# A nanobody against a mycobacterial helix-turn-helix protein

Let's begin with a tryptophan. It sits on a helix near the N-terminus of our target, a helix-turn-helix domain-containing protein from Mycobacteriaceae, and it faces a 125-residue nanobody. Every structure and binding effect here is computed, and would take experiments to confirm.

The target: MVTYERVWDALTTTPAEADELHARSQLLHALTSLVHTRGWSVEEAARHLHLTAVRTELLIAGDINAFSLDELRALDDLTRTPGG

The starting nanobody: QVQLVESGGGSVQAGGSLRLSCAASGNVYIIFIMGWFRQGPGKEREGVASILISTGRTYYTDSVKGRFTISQDNAKNTIYLQMNSLKPEDTAMYFCAGLGVSLNPSSGNPNEVYWGRGTQVTVSS

Predicted complex (target, then binder):
């Protein structure tokens, strides 16, 4: 069975564009999963992620179009560092 | 949860035009690509066109380039497929699809594909 990423790979304009979209999706999914499993409120997530409340709400809602790959990488790096 | 509803299908003579619409509802913010696939009688489903929601960048399969145009109206969470110069071989069930981020923390897959139920396009000679 072809994965659904492979279905959309045939419909993207370049391999690099497909790679970026996959990376953004993977990072956002991991971040939203972390917030959910930690049971963080919007205020708690904002503190841990160093974001405004508005930006945190966009992240939790899964608004992938509001975050660049670089921003998602920075947030991911922050969550991988013990003590913040 | 995202729901996709297609409309605009129908019957037309070769050389004619049709415009398909796909309205998305629910948690539409998770969607980063939308597009159209089609499946003709006895054939496998194939990609037709797609659009990246954030940039508006489009892609088309070779057989429709120059004849079909995908577009979006983000205020209405809707994409369109303008189909011109239709040929009998374009006859198919046309499906709207969306690729979104999974918000299910138990999912090992970071993405989910959402499908509409399809709208029939029939092109007669």
């Amino acid at each position: 069975m072809v994965t659904y990423e492979r279905v959309w790979d045939a419909l993207t304009t370049t391999p690099a564009e497909a790679d970026e979209l996959h990376a953004r999706s993977q990072l956002l999914h991991a971040l939203t999963s972390l917030v959910h499993t930690r049971g963080w409120s919007v205020e708690e997530a904002a503190r841990h992620l160093h974001l405004t409340a508005v930006r945190t709400e966009l992240l939790i809602a899964g608004d992938i179009n509001a975050f660049s790959l670089d921003e998602l990488r920075a947030l991911d790096d922050l969550t991988r560092t013990p003590g913040g | 949860q995202v729901q996709l509803v297609e409309s605009g299908g129908g019957s037309v003579q070769a050389g004619g035009s049709l415009r398909l619409s796909c309205a998305a509802s629910g948690n539409v913010y998770i969607i980063f690509i939308m597009g159209w696939f089609r499946q003709g009688p006895g054939k496998e489903r194939e990609g037709v066109a797609s659009i990246l929601i954030s940039t508006g960048r489009t892609y088309y399969t070779d057989s429709v380039k120059g004849r079909f145009t995908i577009s979006q109206d983000n205020a209405k969470n809707t994409i369109y497929l303008q189909m011109n110069s239709l040929k009998p071989e374009d006859t198919a069930m046309y499906f709207c699809a969306g690729l979104g981020v999974s918000l299910n923390p138990s999912s090992g897959n970071p993405n989910e594909v959402y499908w509409g139920r399809g709208t029939q396009v029939t092109v007669s000679s």

That tryptophan, W8, forms a hydrophobic patch with the target's V7, L11 and L21. The binder's CDR1 follows the target's G62 to N65, CDR2 reaches the acidic E17, and CDR3 lies along the helix carrying S25 and H29.

Each mutant is built on the best design so far, which we call the reference. Mutations are always in the binder, and the residues they touch belong to the target.

## The D63 loop and the hydrophobic patch

We start with Y29F, S50P and G98D. Y29 rests against D63, S50 hydrogen-bonds to the L11 backbone, and G98 grazes W8. Together these likely make a far looser binder than the reference, by prediction. No reliable pose emerges, so we can only infer why: proline lacks serine's hydroxyl, and aspartate brings charge near a greasy patch.

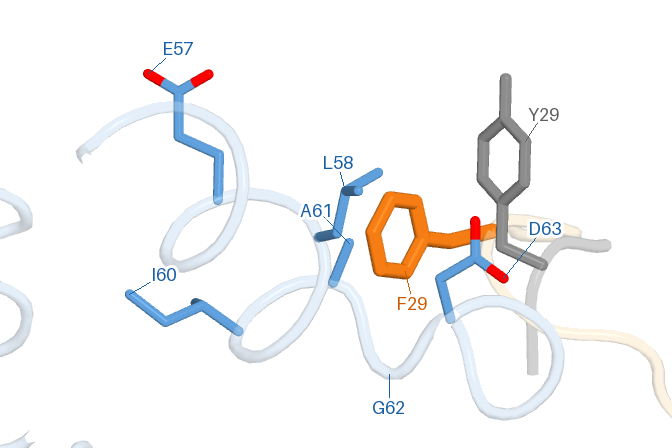
Y29F near target A61, G62 and D63, with the mutant laid onto the earlier pose, the old side chain gray, the new one orange and target residues blue. Here and below, any dashes link polar atoms that lie close in one sampled model; the description keeps to bonds found in a majority of the models.

Next come Y29E, A97S and P110R. Y29 touches D63, A97 touches W8, and P110 meets S25, Q26 and H29. The binder bearing them is predicted to underperform the reference. S97 gains a hydrogen bond to W8, but R110 leaves H29, and binder S107 loses its backbone bond there. That loss may matter, as may placing acidic E29 against D63.

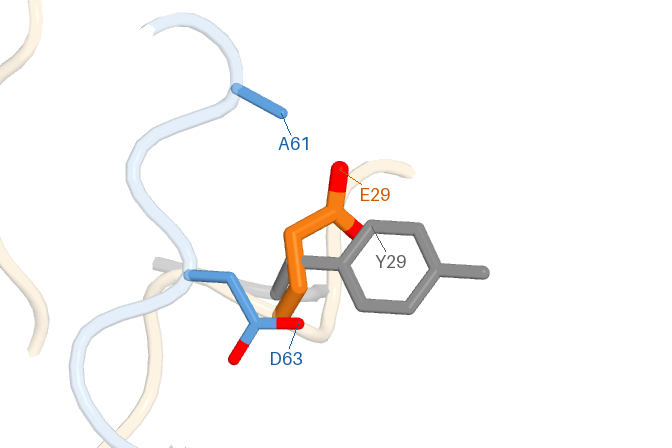
Y29E beside target A61 and D63.

Now take S54A alone, in CDR2, where serine lies against N65. The predicted outcome is a tighter binder, so this mutant becomes the reference. Alanine keeps the N65 contact, while packing shifts around target W8 and L11. Perhaps the hydroxyl costs something to desolvate and earns no bond in return.

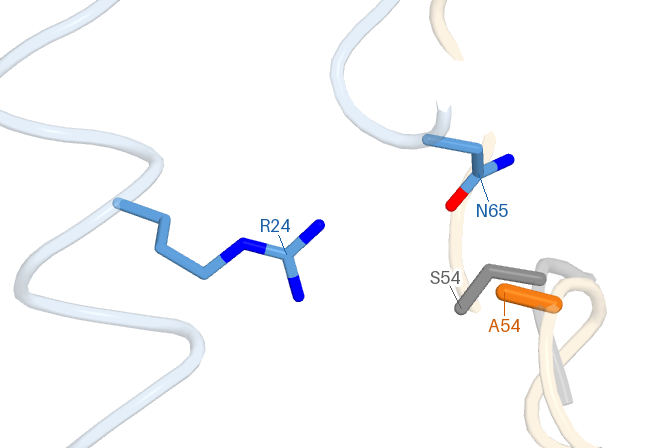
S54A with target R24 and N65.

## CDR3 along the H29 helix

S102N changes a residue whose backbone hydrogen-bonds to H29. Against the target, this form is expected to perform worse than the reference. The bond survives, and the packing around W8 and L11 shifts back. The local contacts offer no clear explanation.

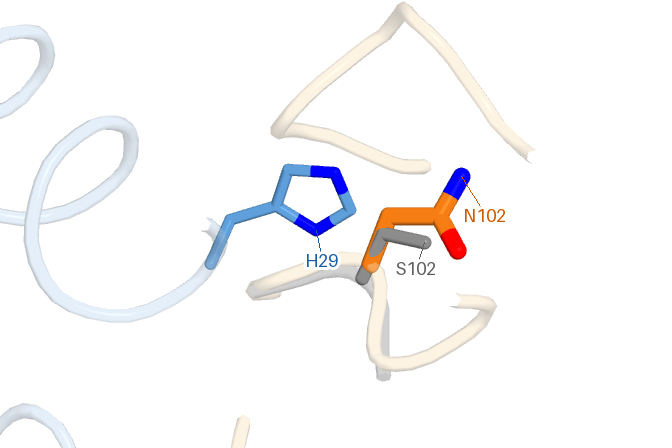
S102N next to target H29.

Consider S102Y with N111A. S102 has that backbone bond, while N111 hydrogen-bonds to Y4 and S25 and touches W8. The pair is predicted to make the binder far looser than the reference. Y102 keeps its bond, but A111 touches only E5. Losing asparagine's polar contacts is a plausible cost, though the bulky tyrosine may contribute.

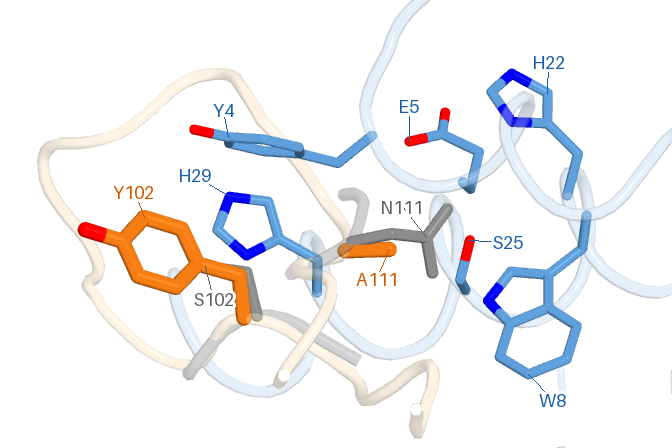
N111A and S102Y among target Y4, E5, W8, S25 and H29.

N111V changes only that partner of Y4, S25 and W8. The binder bearing it is computed to underperform the reference. Valine still touches Y4, but its side chain cannot hydrogen-bond, which suggests the amide is useful in this background.

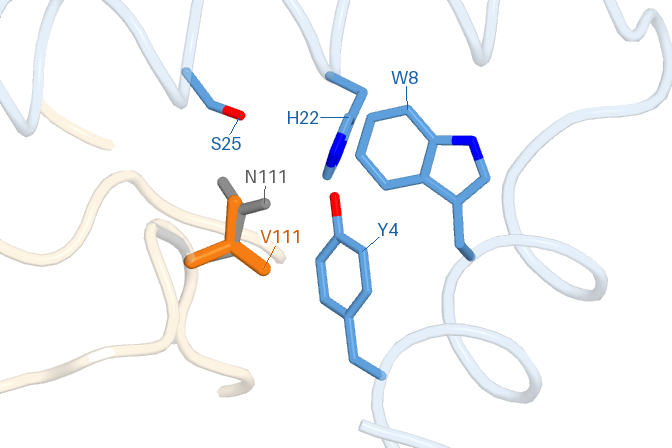
N111V facing target Y4, W8 and S25.

## From A61 across to the acidic patch

Here we have Y29Q and L103I. Y29 lies on D63, and L103 on T32 and A61. The computed result is a binder likely tighter than the reference, and both mutations carry forward. Q29 touches A61 and D63, hydrogen-bonds to the A61 backbone, and pairs its own backbone with that of I64. I103 keeps only A61. The new bonds are an appealing explanation, but neither mutation is tested alone.

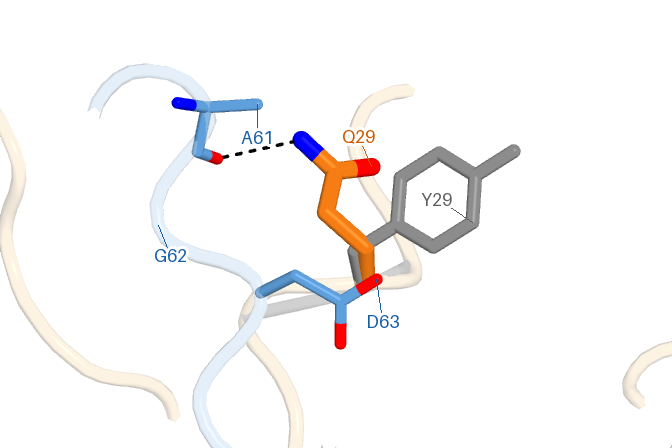
Y29Q beside target A61, G62 and D63.

Then come Q29E, I33Y and S50I. Q29 holds those bonds, I33 touches L11, and S50 bonds to its backbone. Against the target, this form is predicted to perform far worse than the reference. It has no dependable pose. Two larger side chains may crowd L11, and glutamate may repel D63.

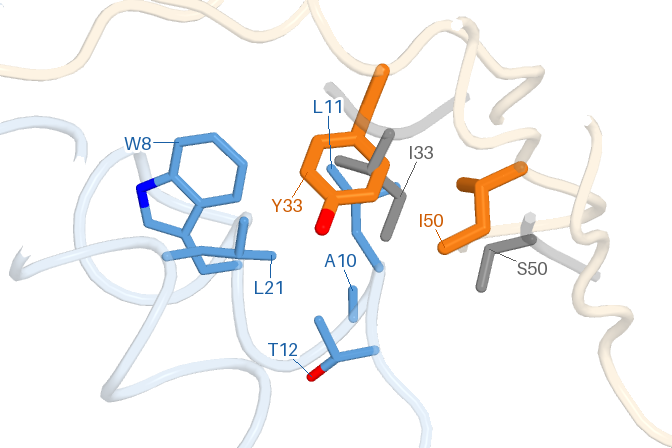
I33Y and S50I around target W8, L11 and L21.

Q29R and L52R introduce two arginines, replacing the glutamine at A61 and a leucine against E17 and L21. They likely leave the modelled binder looser than the reference. R52 forms salt bridges with E17 and E20, though close to the positive R24. R29 loses the A61 hydrogen bond, which may outweigh any gain.

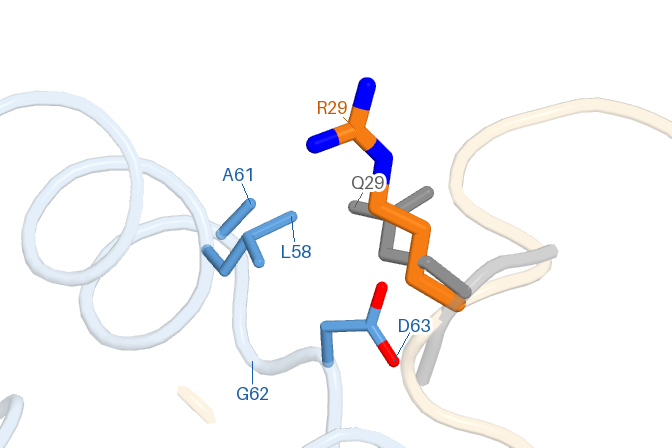
Q29R near target A61, G62 and D63.

## Around S25 and L11

S107P and N111P put two prolines into CDR3. S107 bonds through its backbone to H29, and N111 bonds to Y4 and S25. The binder bearing them is predicted to underperform the reference by a wide margin. P107 makes no lasting contact, and P111 merely rests on Y4 and W8. Proline has no backbone NH and restricts the loop, which may explain the lost bonds.

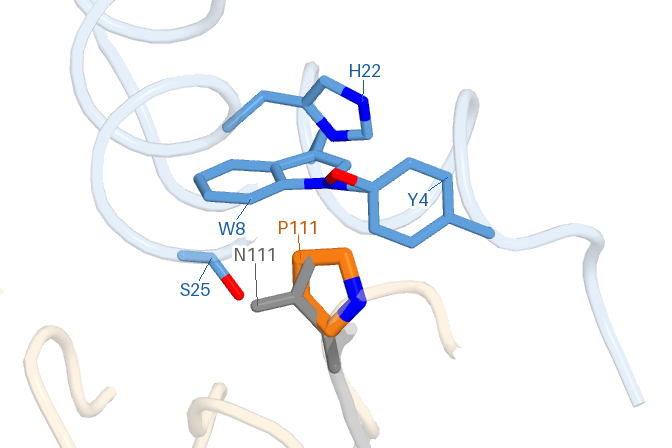
N111P with target Y4, W8 and S25.

Next are Y59F and G98L. Y59 lies against T12 and T13, while G98 has no persistent partner. The prediction is a looser binder than the reference. F59 keeps both contacts and L98 gains none, so the contacts leave this unexplained.

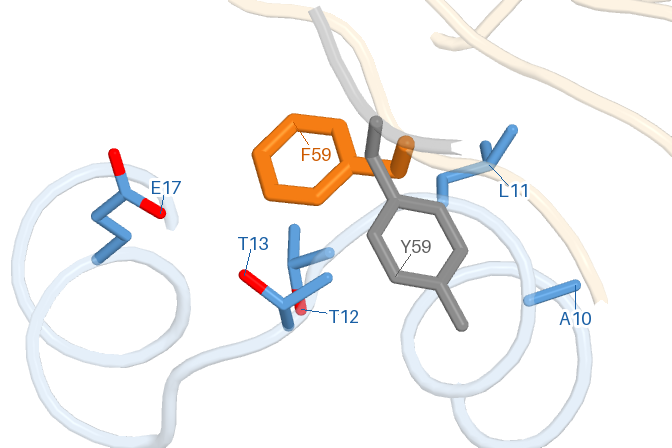
Y59F near target T12, T13 and E17.

Take I33V with P110H. I33 touches L11, and P110 lies along S25, Q26 and H29. Against the target, this form is expected to perform on a par with the reference, which we keep. V33 still meets L11, and H110 bonds to H22 and S25, but binder N111 loses its S25 bond. Gains and losses may cancel.

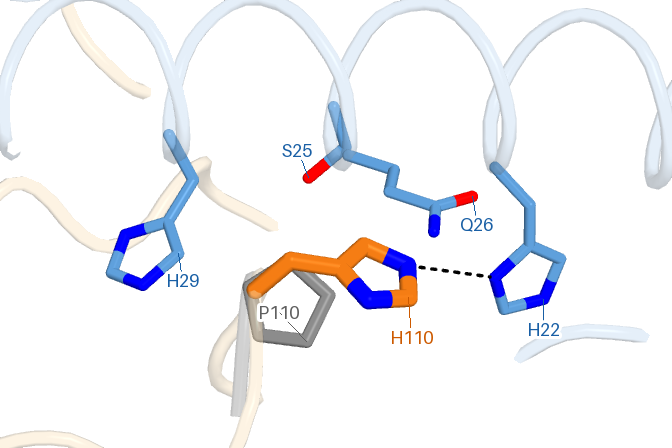
P110H along target H22, S25, Q26 and H29.

## The A61 edge and the Y4 corner

Now Q29R comes alone, replacing the glutamine bonded to A61 and I64. It is predicted to make the binder looser than the reference. Arginine gains a salt bridge with D63 but gives up both bonds. Apparently, matching the target's backbone is worth more here than matching its charge.

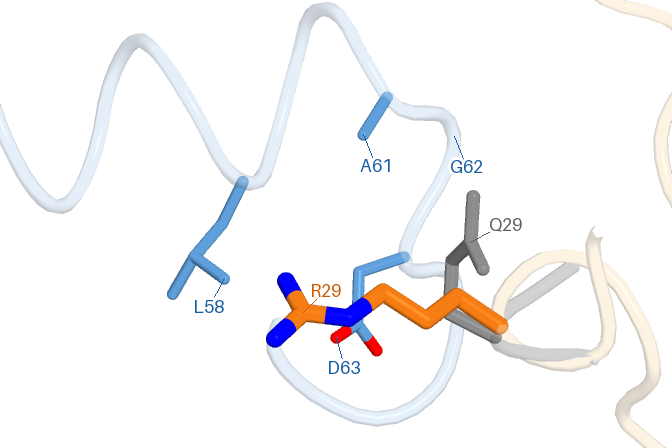
Q29R alone, with target A61, G62 and D63.

I33V and N111V change the contact with L11 and the partner of Y4 and S25. The binder bearing both is computed to perform like the reference, which stays. V33 keeps L11, V111 touches Y4 and W8, and binder Y59 gains a bond to E17. Since N111V alone is predicted to hurt an earlier reference, its cost seems to depend on its surroundings.

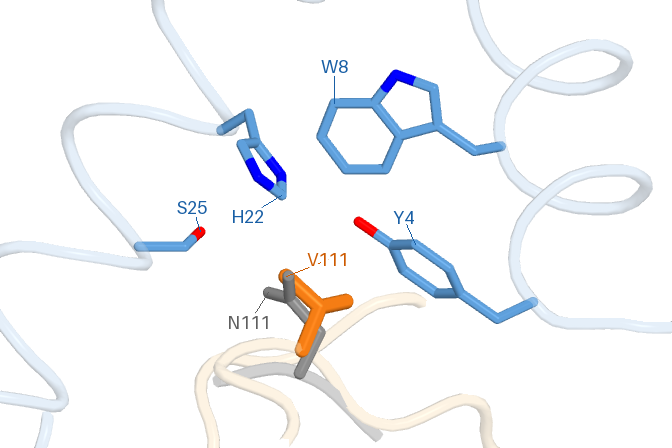
N111V among target Y4, W8, H22 and S25.

## CDR3 from W8 to H36, and the neighboring loops

Consider L99E, P105L and N109D. L99 rests on W8, P105 on S33 and H36, and N109 only brushes H29. The modelled outcome is a binder likely looser than the reference. L105 and D109 keep the same partners, and E99 hydrogen-bonds to W8. That bond may not repay placing a charge in the hydrophobic patch.

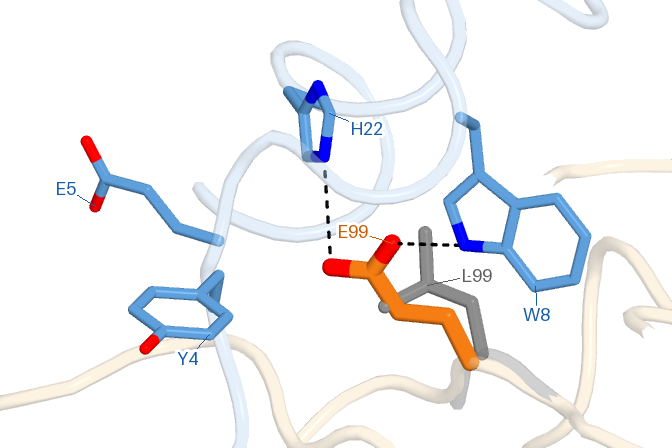
L99E near target Y4, E5 and W8.

A54S, I103F and P105W alter the contacts with N65, with A61, and with S33 and H36, respectively. Against the target, this form is predicted to perform far worse than the reference. Both aromatics gain contacts, including T32, yet binder Q29 loses its bond to I64, and binder S107 its bond to H29. The bulk may displace the loops, and A54S also undoes an earlier gain.

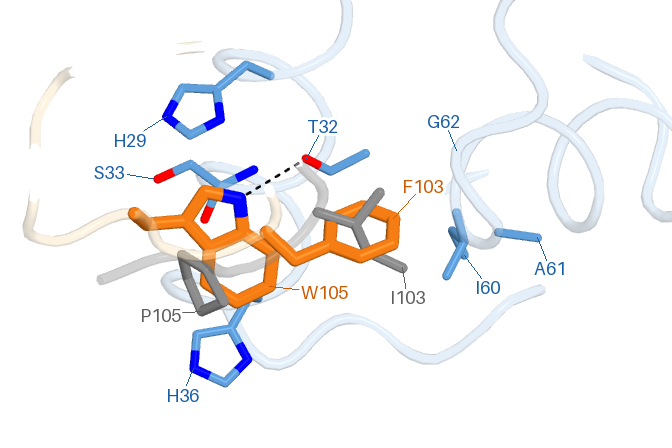
P105W and I103F along target H29, T32, H36 and A61.

Then we have Q29M, I31W and L99I. Q29 bonds to A61 and I64, the I31 backbone bonds to N65, and L99 touches W8. These are expected to make the binder looser than the reference. W31 keeps its bond and I99 adds V7, but M29 loses steady contact with the target, plausibly the main cost.

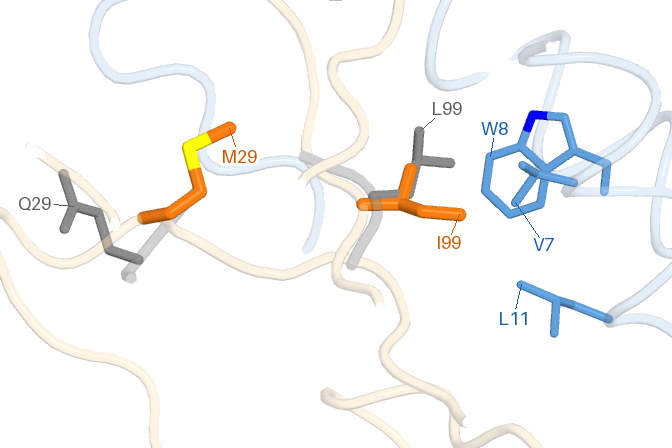
Q29M and L99I, with the old binder laid onto the new pose and target V7, W8 and L11 drawn.

Now combine L52R, L99I and S102N. L52 touches E17 and L21, L99 touches W8, and the S102 backbone bonds to H29. The binder bearing them is predicted to outperform the reference, and replaces it. R52 bridges to E17 and E20 despite nearby R24, I99 spans V7, W8 and L11, and N102 keeps its bond. Binder E44 also gains a salt bridge with target R6. Charge pairing and broader packing may explain the gain, but we cannot divide the credit. Notice that each mutation has already appeared in a losing mutant.

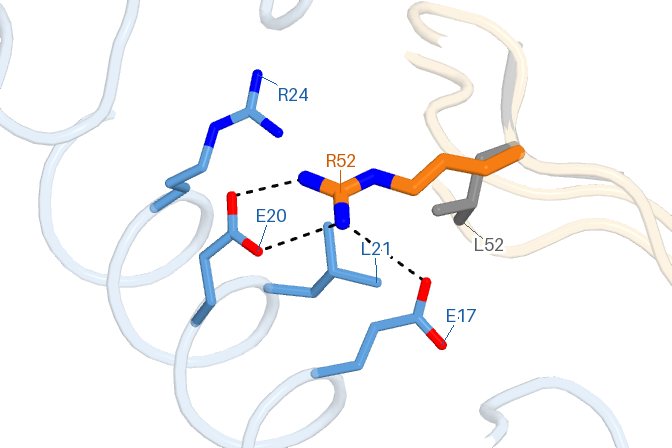
L52R among target E17, E20, L21 and R24.

## The whole interface

That mutant is the best overall, predicted to bind far better than the start. It carries Y29Q, L52R, S54A, L99I, S102N and L103I.

Its sequence: QVQLVESGGGSVQAGGSLRLSCAASGNVQIIFIMGWFRQGPGKEREGVASIRIATGRTYYTDSVKGRFTISQDNAKNTIYLQMNSLKPEDTAMYFCAGIGVNINPSSGNPNEVYWGRGTQVTVSS

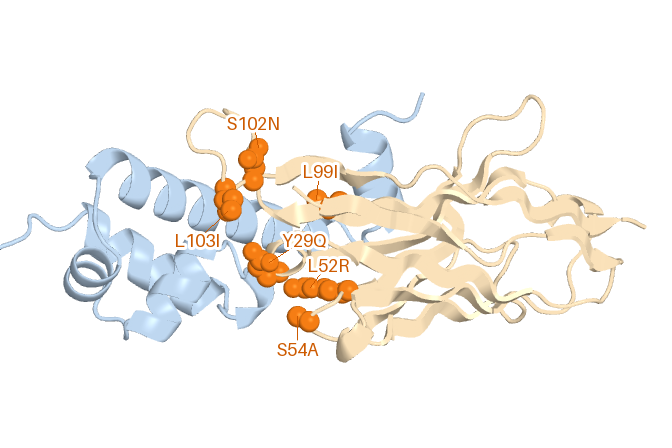
The final complex, with the target pale blue, the binder pale orange and side chains that differ from the start as orange spheres.

So what does this target want? Over its V7, W8 and L11 patch, the predictions favor hydrophobic side chains at binder positions 32, 33, 37 and 99, with a small serine at 50 bonding to the L11 backbone. They favor glutamine at 29 for the backbone near target A61, and alanine at 54 against N65. Arginine at 52 suits the target's E17 and E20, at least alongside binder I99 and N102.

In CDR3, they favor keeping the backbone bonds from 102 and 107 to target H29, and asparagine at 111 for Y4 and S25, although valine is tolerated in one setting.

They disfavor either charge at 29 and, on evidence from combined mutations only, acids beside target W8, bulkier residues at 33 and 50, prolines at 50, 107 and 111, and large aromatics at 103 and 105. In these predictions, extra contacts seldom make up for lost backbone hydrogen bonds.